# Mutating a minibinder against a bacterial glycosyl hydrolase family 2 protein

The target is a bacterial protein annotated as glycosyl hydrolase family 2, sugar binding domain protein.

Target sequence: MPFVSQGNTMLCEGSSLLEGLLYKGYTTQNLSQFVQSMPLSADNNPYDGYSGEWRHNVDGTYQGMMATPVVQWAAKYGSKAVNISGQGTAGIKREITKGNSVVAWITYDYEAPEFKQMSWGRAVWNGHVVNVDGFKDGAYHVVDPVFGARWINAGTFENAFNVTGMAVAVR

Starting binder sequence: DKEEEFFKLLDELLSLGFYVVGEKGGYALLISPNGKEYKIEVDSDEYDEEYIEEEVIEELRKALKERKEELNQ

The predicted pose of the binder on its target:
Amino acid sequence: MPFVSQGNTMLCEGSSLLEGLLYKGYTTQNLSQFVQSMPLSADNNPYDGYSGEWRHNVDGTYQGMMATPVVQWAAKYGSKAVNISGQGTAGIKREITKGNSVVAWITYDYEAPEFKQMSWGRAVWNGHVVNVDGFKDGAYHVVDPVFGARWINAGTFENAFNVTGMAVAVR
Amino acid sequence: DKEEEFFKLLDELLSLGFYVVGEKGGYALLISPNGKEYKIEVDSDEYDEEYIEEEVIEELRKALKERKEELNQ
Repeated sequence: MPFVSQGNTMLCEGSSLLEGLLYKGYTTQNLSQFVQSMPLSADNNPYDGYSGEWRHNVDGTYQGMMATPVVQWAAKYGSKAVNISGQGTAGIKREITKGNSVVAWITYDYEAPEFKQMSWGRAVWNGHVVNVDGFKDGAYHVVDPVFGARWINAGTFENAFNVTGMAVAVR
Repeated sequence: DKEEEFFKLLDELLSLGFYVVGEKGGYALLISPNGKEYKIEVDSDEYDEEYIEEEVIEELRKALKERKEELNQ
């Protein structure tokens, strides 16, 4: 799985999706090119597109996007990406055994969730997104746009992931 | 039922040090502690259901048998 650093951007979703699209051969773009096609929310709702400033951190604001616009973004490149939210880690493993990676929403660095009520729903304020591309007994393999490729203890990963259970399979 | 058997066999193989990674050709690799690769080719129609053919189950059984022979069990 190729590593795509998000650098100073807030593009954990885009970087994790791009890793999957590069691996499948849907594109050869870098992140700077890829972001040009990113769906943007017109009303600061991350379920409709990227909400907030993506180029850099802006304290006190929500910066991110959810599964639906990630699927729409992938479709622009010919990927049959599917929202598998709610299928649990069993769904992640099933996709990996089919040769697909999974864009998974977690808490940053697997920390306890911080919540804030927004007009569109309850935000995980310390949210992060990684690409999951393998597993073994007691661990998941992730390619994290911030921390790189890592084997993460299964309990640690599951605690961070199960907060929302949000995931997109890159097919 | 075949999916349940598949994951039971896979869990046993994982407990013996195997791991799974995806492959861009639409299949996964099951990799032994010795680096031997076993192809997991799950027939997946374009809808959300998975077909796990008996051939895939037999491949996992073969991998398990070979590993147990390596360990003299």

Every structure and outcome described here is a computational prediction, not a measurement.

## 1. Leu14Ala

The starting design is the first reference. Its Leu14, in the first helix, rests against target Phe135, Lys136 and Asp137. Shortening it to alanine is computed to be strongly unfavorable. The binder can no longer be placed reliably, probably because a methyl group cannot reproduce leucine's fit.

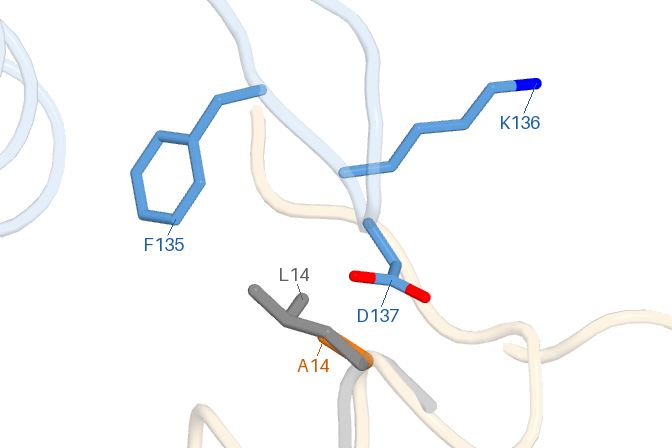
Leu14Ala beside target Phe135, Lys136 and Asp137, with the old side chain gray, the new one orange and target residues blue. Each close-up shows one of several predicted models, with close polar atoms joined by dashes; the description keeps to bonds found in a majority of the models.

## 2. Tyr19Val

Tyr19, on the binder's first strand, lies against target Lys136 and Trp151. With valine there, predicted affinity is essentially unchanged. Valine reaches the same partners, so the ring and hydroxyl appear dispensable.

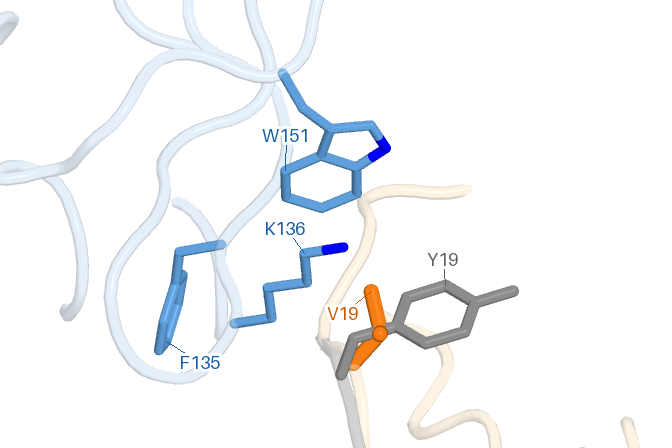
Tyr19Val with target Phe135, Lys136 and Trp151.

## 3. Leu14Arg

Arginine replaces the leucine that meets target Phe135, Lys136 and Asp137. Predicted affinity falls sharply, and no trustworthy complex emerges. Although arginine could in principle pair with Asp137, a long, charged side chain seems a poor substitute for compact hydrocarbon beside Phe135.

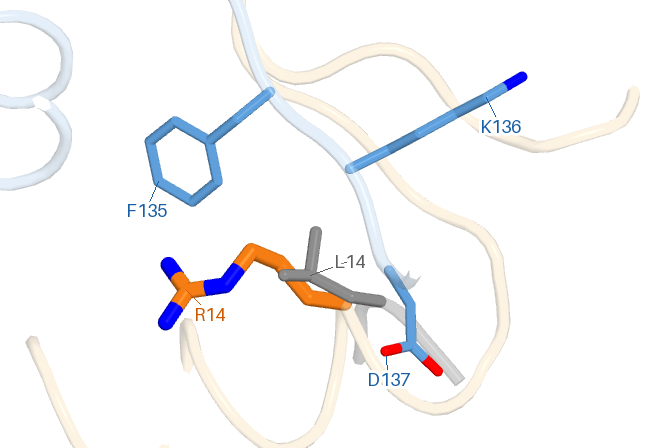
Leu14Arg with target Phe135, Lys136 and Asp137.

## 4. Leu14Tyr

This candidate offers tyrosine in place of leucine to the same target patch, Phe135 to Asp137. The mutation is computed to be highly unfavorable. The binding mode becomes uncertain, perhaps because the site cannot accommodate a rigid ring with a polar tip.

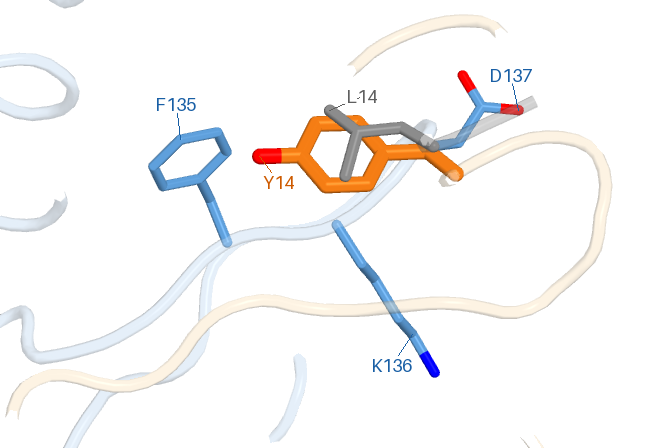
Leu14Tyr with target Phe135, Lys136 and Asp137.

## 5. Val20Asn

Binder Val20 pairs with target Phe135 through a backbone hydrogen bond and also packs against it. Asparagine brings a steep fall in predicted affinity, with no dependable pose. It is polar and a poorer strand former than valine, so it plausibly weakens both the packing and the pairing.

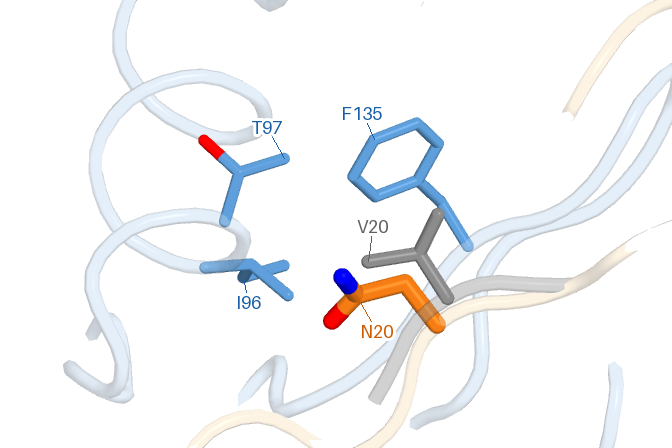
Val20Asn with target Ile96, Thr97 and Phe135.

## 6. Leu14Met

Here methionine takes over from the leucine lying on target Phe135, Lys136 and Asp137. Predicted affinity falls, though less than with the earlier replacements. Methionine keeps the same neighbors, so the contacts alone do not explain the loss. Its flexible, unbranched chain may fill the space less snugly.

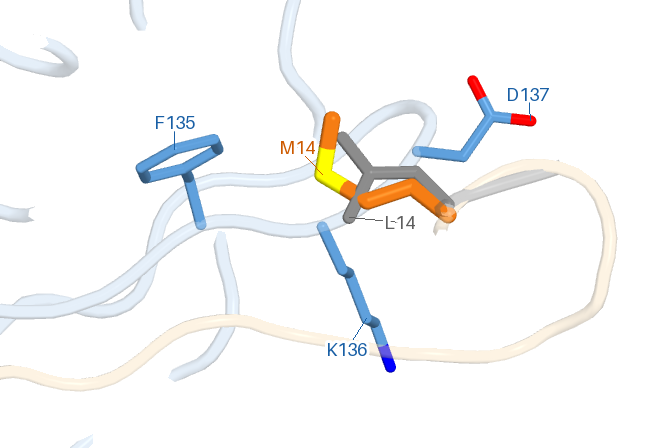
Leu14Met with target Phe135, Lys136 and Asp137.

## 7. Phe6Tyr

Phe6, in the binder's first helix, leans on Thr97 in a target helix. Adding a hydroxyl is computed to be very unfavorable and leaves the binder's placement unresolved. The hydroxyl may be crowded, or buried without a hydrogen-bond partner.

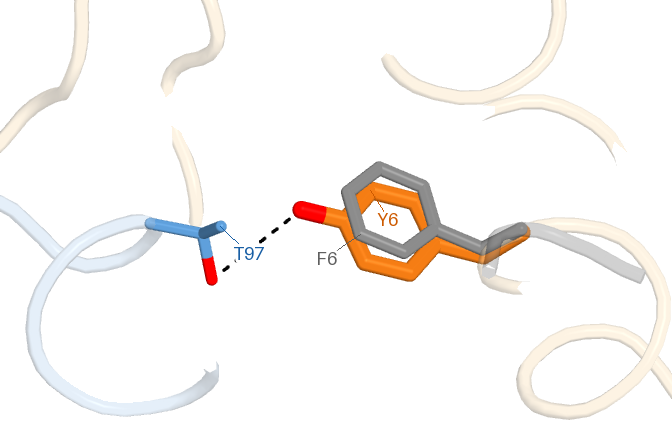
Phe6Tyr with target Thr97.

## 8. Glu3Lys + Phe6Gly

In the reference, Glu3 grazes target Arg94 and Phe6 rests on target Thr97. Together these mutations leave predicted affinity about level. Neither new residue holds a steady contact, but binder Val42 now meets Thr97 and binder Glu50 forms a salt bridge with target Lys98, which may compensate. At least alongside Lys3, the ring can go, suggesting that tyrosine's problem is the added hydroxyl.

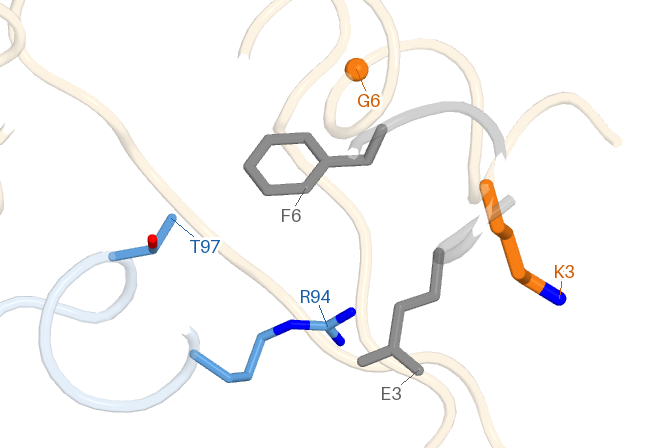
Glu3Lys + Phe6Gly with target Arg94 and Thr97.

## 9. Leu14Phe + Val21Lys

Leu14 packs against target Phe135, Lys136 and Asp137, while strand residue Val21 only brushes target Ile96, Asp133 and Gly134. The pair is computed to be unfavorable, and the model settles on no reliable pose. Phenylalanine would fit the pattern of poorly tolerated replacements at position 14, but its effect cannot be separated from the lysine's.

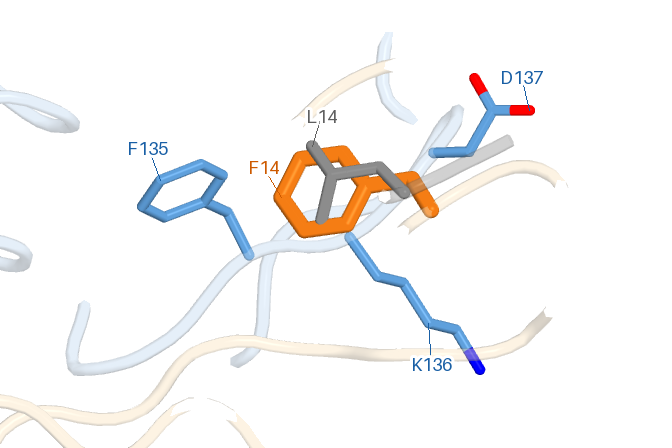
Leu14Phe, one mutation of the pair, with target Phe135, Lys136 and Asp137.

## 10. Tyr19Leu

Leucine replaces the tyrosine that touches target Lys136 and Trp151. The change is computed to be neutral. Like valine, leucine keeps both partners, so this position seems to accept nonpolar side chains of varied shape.

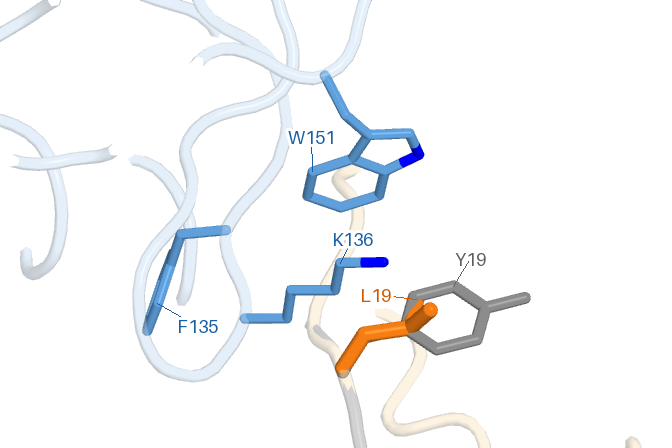
Tyr19Leu with target Phe135, Lys136 and Trp151.

## 11. Glu23Ala + Lys24Pro

Binder Glu23, at the end of the first strand, has only glancing contact with target Tyr23 and Gly99. Binder Lys24, in the following loop, lies against that tyrosine. Predicted affinity rises markedly, and this candidate becomes the reference.

The backbone of Ala23 hydrogen-bonds to target Tyr23, and Pro24 packs against it. Proline may stiffen the loop while offering the tyrosine a nonpolar surface. The same hydrogen bond also appears with Glu23 in the neutral candidates, so it is unlikely to explain the gain alone. Neither mutation can be credited individually.

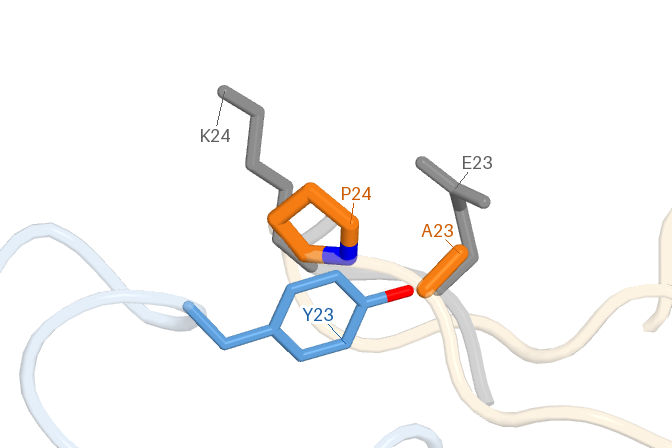
Glu23Ala + Lys24Pro with target Tyr23.

## 12. Gly22Val

Binder Gly22 uses its backbone to hydrogen-bond with target Tyr23 and the backbone of target Asp133. Valine here is computed to be favorable, and it joins Ala23 and Pro24 in the new reference.

Val22 keeps these bonds and adds packing against target Tyr23, Ile96, Gly99, Asn100 and Asp133, although binder Ala23 loses its hydrogen bond. The side chain probably fills space that glycine leaves empty, and it may also steady the strand.

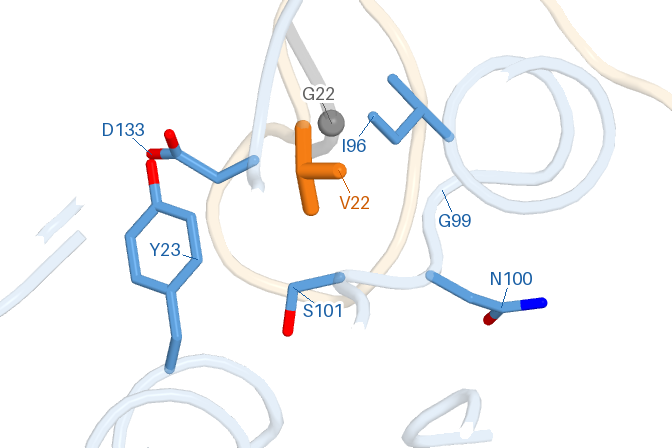
Gly22Val with target Tyr23, Ile96, Gly99, Asn100, Ser101 and Asp133.

## 13. Glu3Asp

Binder Glu3, which only skims target Arg94, is shortened to aspartate. Predicted affinity hardly moves. Asp3 has no persistent target contact, and there is apparently little to lose here in this reference.

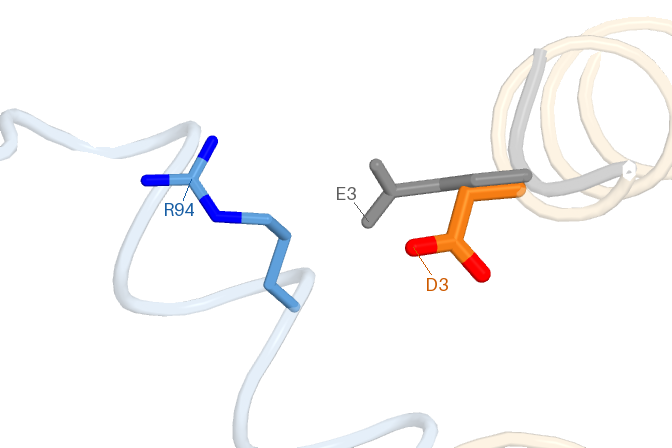
Glu3Asp with target Arg94.

## 14. Phe18Val + Val22Ala

Binder loop residue Phe18 lightly touches target Lys136, while Val22 nestles among target Tyr23, Ile96, Gly99, Asn100 and Asp133. The combination is computed to make no appreciable difference, so the reference keeps Phe18 and Val22.

Val18 remains peripheral. Ala22 retains the backbone bonds and the packing on Ile96, Gly99 and Asn100. A methyl group may therefore supply much of valine's benefit, though the accompanying mutation makes that uncertain.

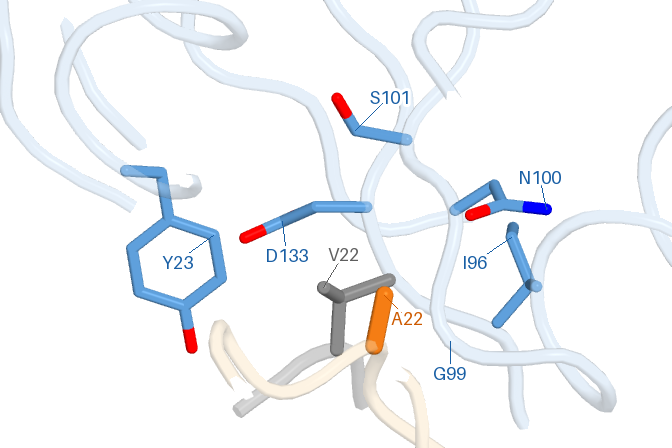
Val22Ala, one mutation of the pair, with target Tyr23, Ile96, Gly99, Asn100, Ser101 and Asp133.

## 15. Tyr47Glu

Tyr47 sits in a binder loop with no lasting target contact in this reference. Glutamate leaves predicted affinity much as it is. It finds no partner either, which probably explains the indifference.

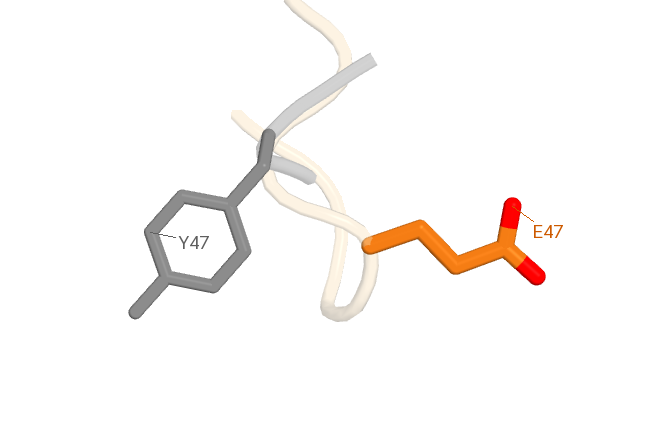
Tyr47Glu, with the old binder laid onto the new pose and no target residue close enough to draw.

## 16. Arg67Tyr

Arg67 belongs to the binder's second helix and does not steadily touch the target. With tyrosine, predicted affinity rises, and the mutation is carried into the reference.

Tyr67 makes no steady contact either, but the first helix engages more: Glu3 forms a salt bridge with target Arg94, Phe6 packs on that arginine, and Phe7 meets target Ala90. Binder Glu50 loses its salt bridge to target Lys98. The effect looks indirect, perhaps through altered packing within the binder, but the contacts do not reveal the mechanism.

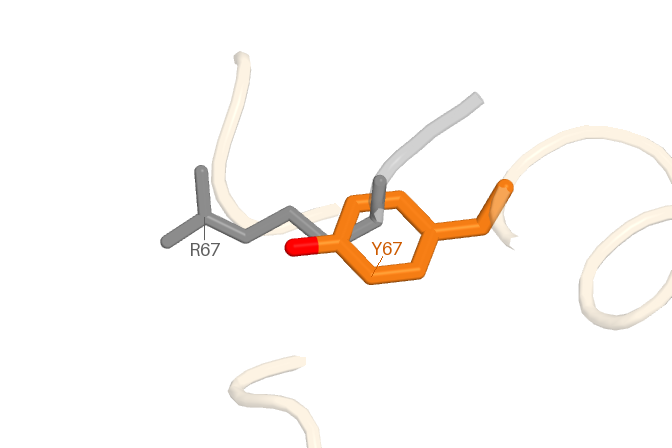
Arg67Tyr, with no target residue close enough to draw.

## 17. Glu53Met

Binder loop residue Glu53 forms a salt bridge with target Lys98. Exchanging it for methionine is computed to be neutral. Met53 lies against target Arg94, while binder Glu49 picks up salt bridges to target Lys98 and Arg171. The neighboring acid seems to cover for the lost one.

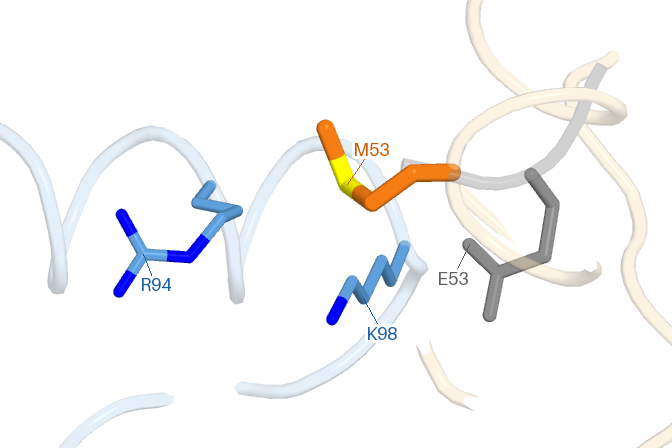
Glu53Met with target Arg94 and Lys98.

## 18. Ser32Asp + Glu53Met

Ser32, on the binder's second strand, has no stable target contact, while Glu53 pairs with target Lys98. Predicted affinity stays near the reference, and neither mutation is kept. Asp32 gains no partner, Met53 now rests on Lys98, and binder Glu49 again bridges to target Lys98 and Arg171, suggesting the same compensation.

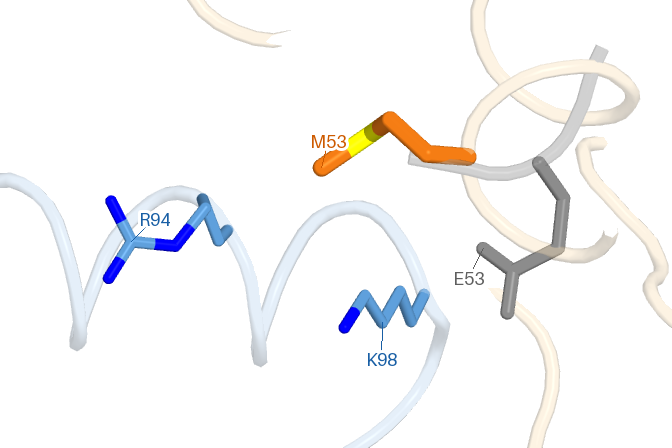
Glu53Met, one mutation of the pair, with target Arg94 and Lys98.

## The best design

Candidate 16 is the best overall, carrying Gly22Val + Glu23Ala + Lys24Pro + Arg67Tyr. Its predicted affinity is far above that of the starting design, and its interface is modelled with confidence.

Final binder sequence: DKEEEFFKLLDELLSLGFYVVVAPGGYALLISPNGKEYKIEVDSDEYDEEYIEEEVIEELRKALKEYKEELNQ

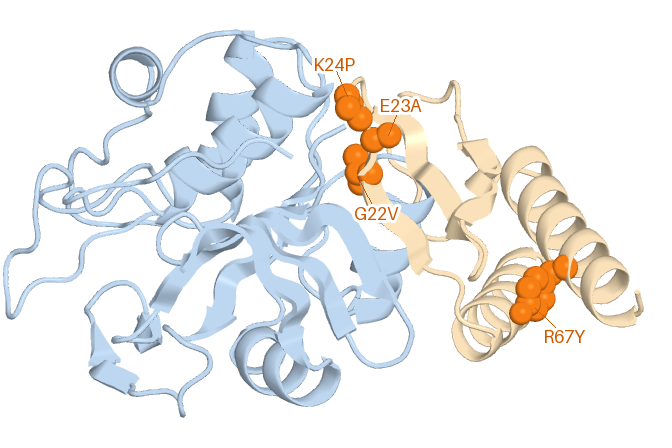
The whole final complex, with the target pale blue, the binder pale orange and side chains that differ from the start as orange spheres.

## What this target wants from a binder

The predictions favor a binder strand that pairs its backbone with target Asp133 and Phe135, supported by closely fitting nonpolar side chains. Binder position 14 prefers leucine to every alternative tried. Position 20 does well with valine, which in the final model packs on target Ile96, Thr97 and Phe135. Position 22 favors a small nonpolar side chain over glycine, and Ala23 with Pro24 suits the region beside target Tyr23. Position 19 accepts tyrosine, valine or leucine against target Lys136 and Trp151.

Around this core, binder Phe6 and Phe7 lie along the target helix bearing Arg94, and binder acids meet target Lys80, Arg94 and Lys98, although the bridge from Glu53 appears replaceable. Tyrosine at binder position 67 is favored despite lacking direct contact.

The predictions argue against smaller, aromatic, charged or more flexible replacements for Leu14, against polar asparagine at position 20, and against adding a hydroxyl to Phe6.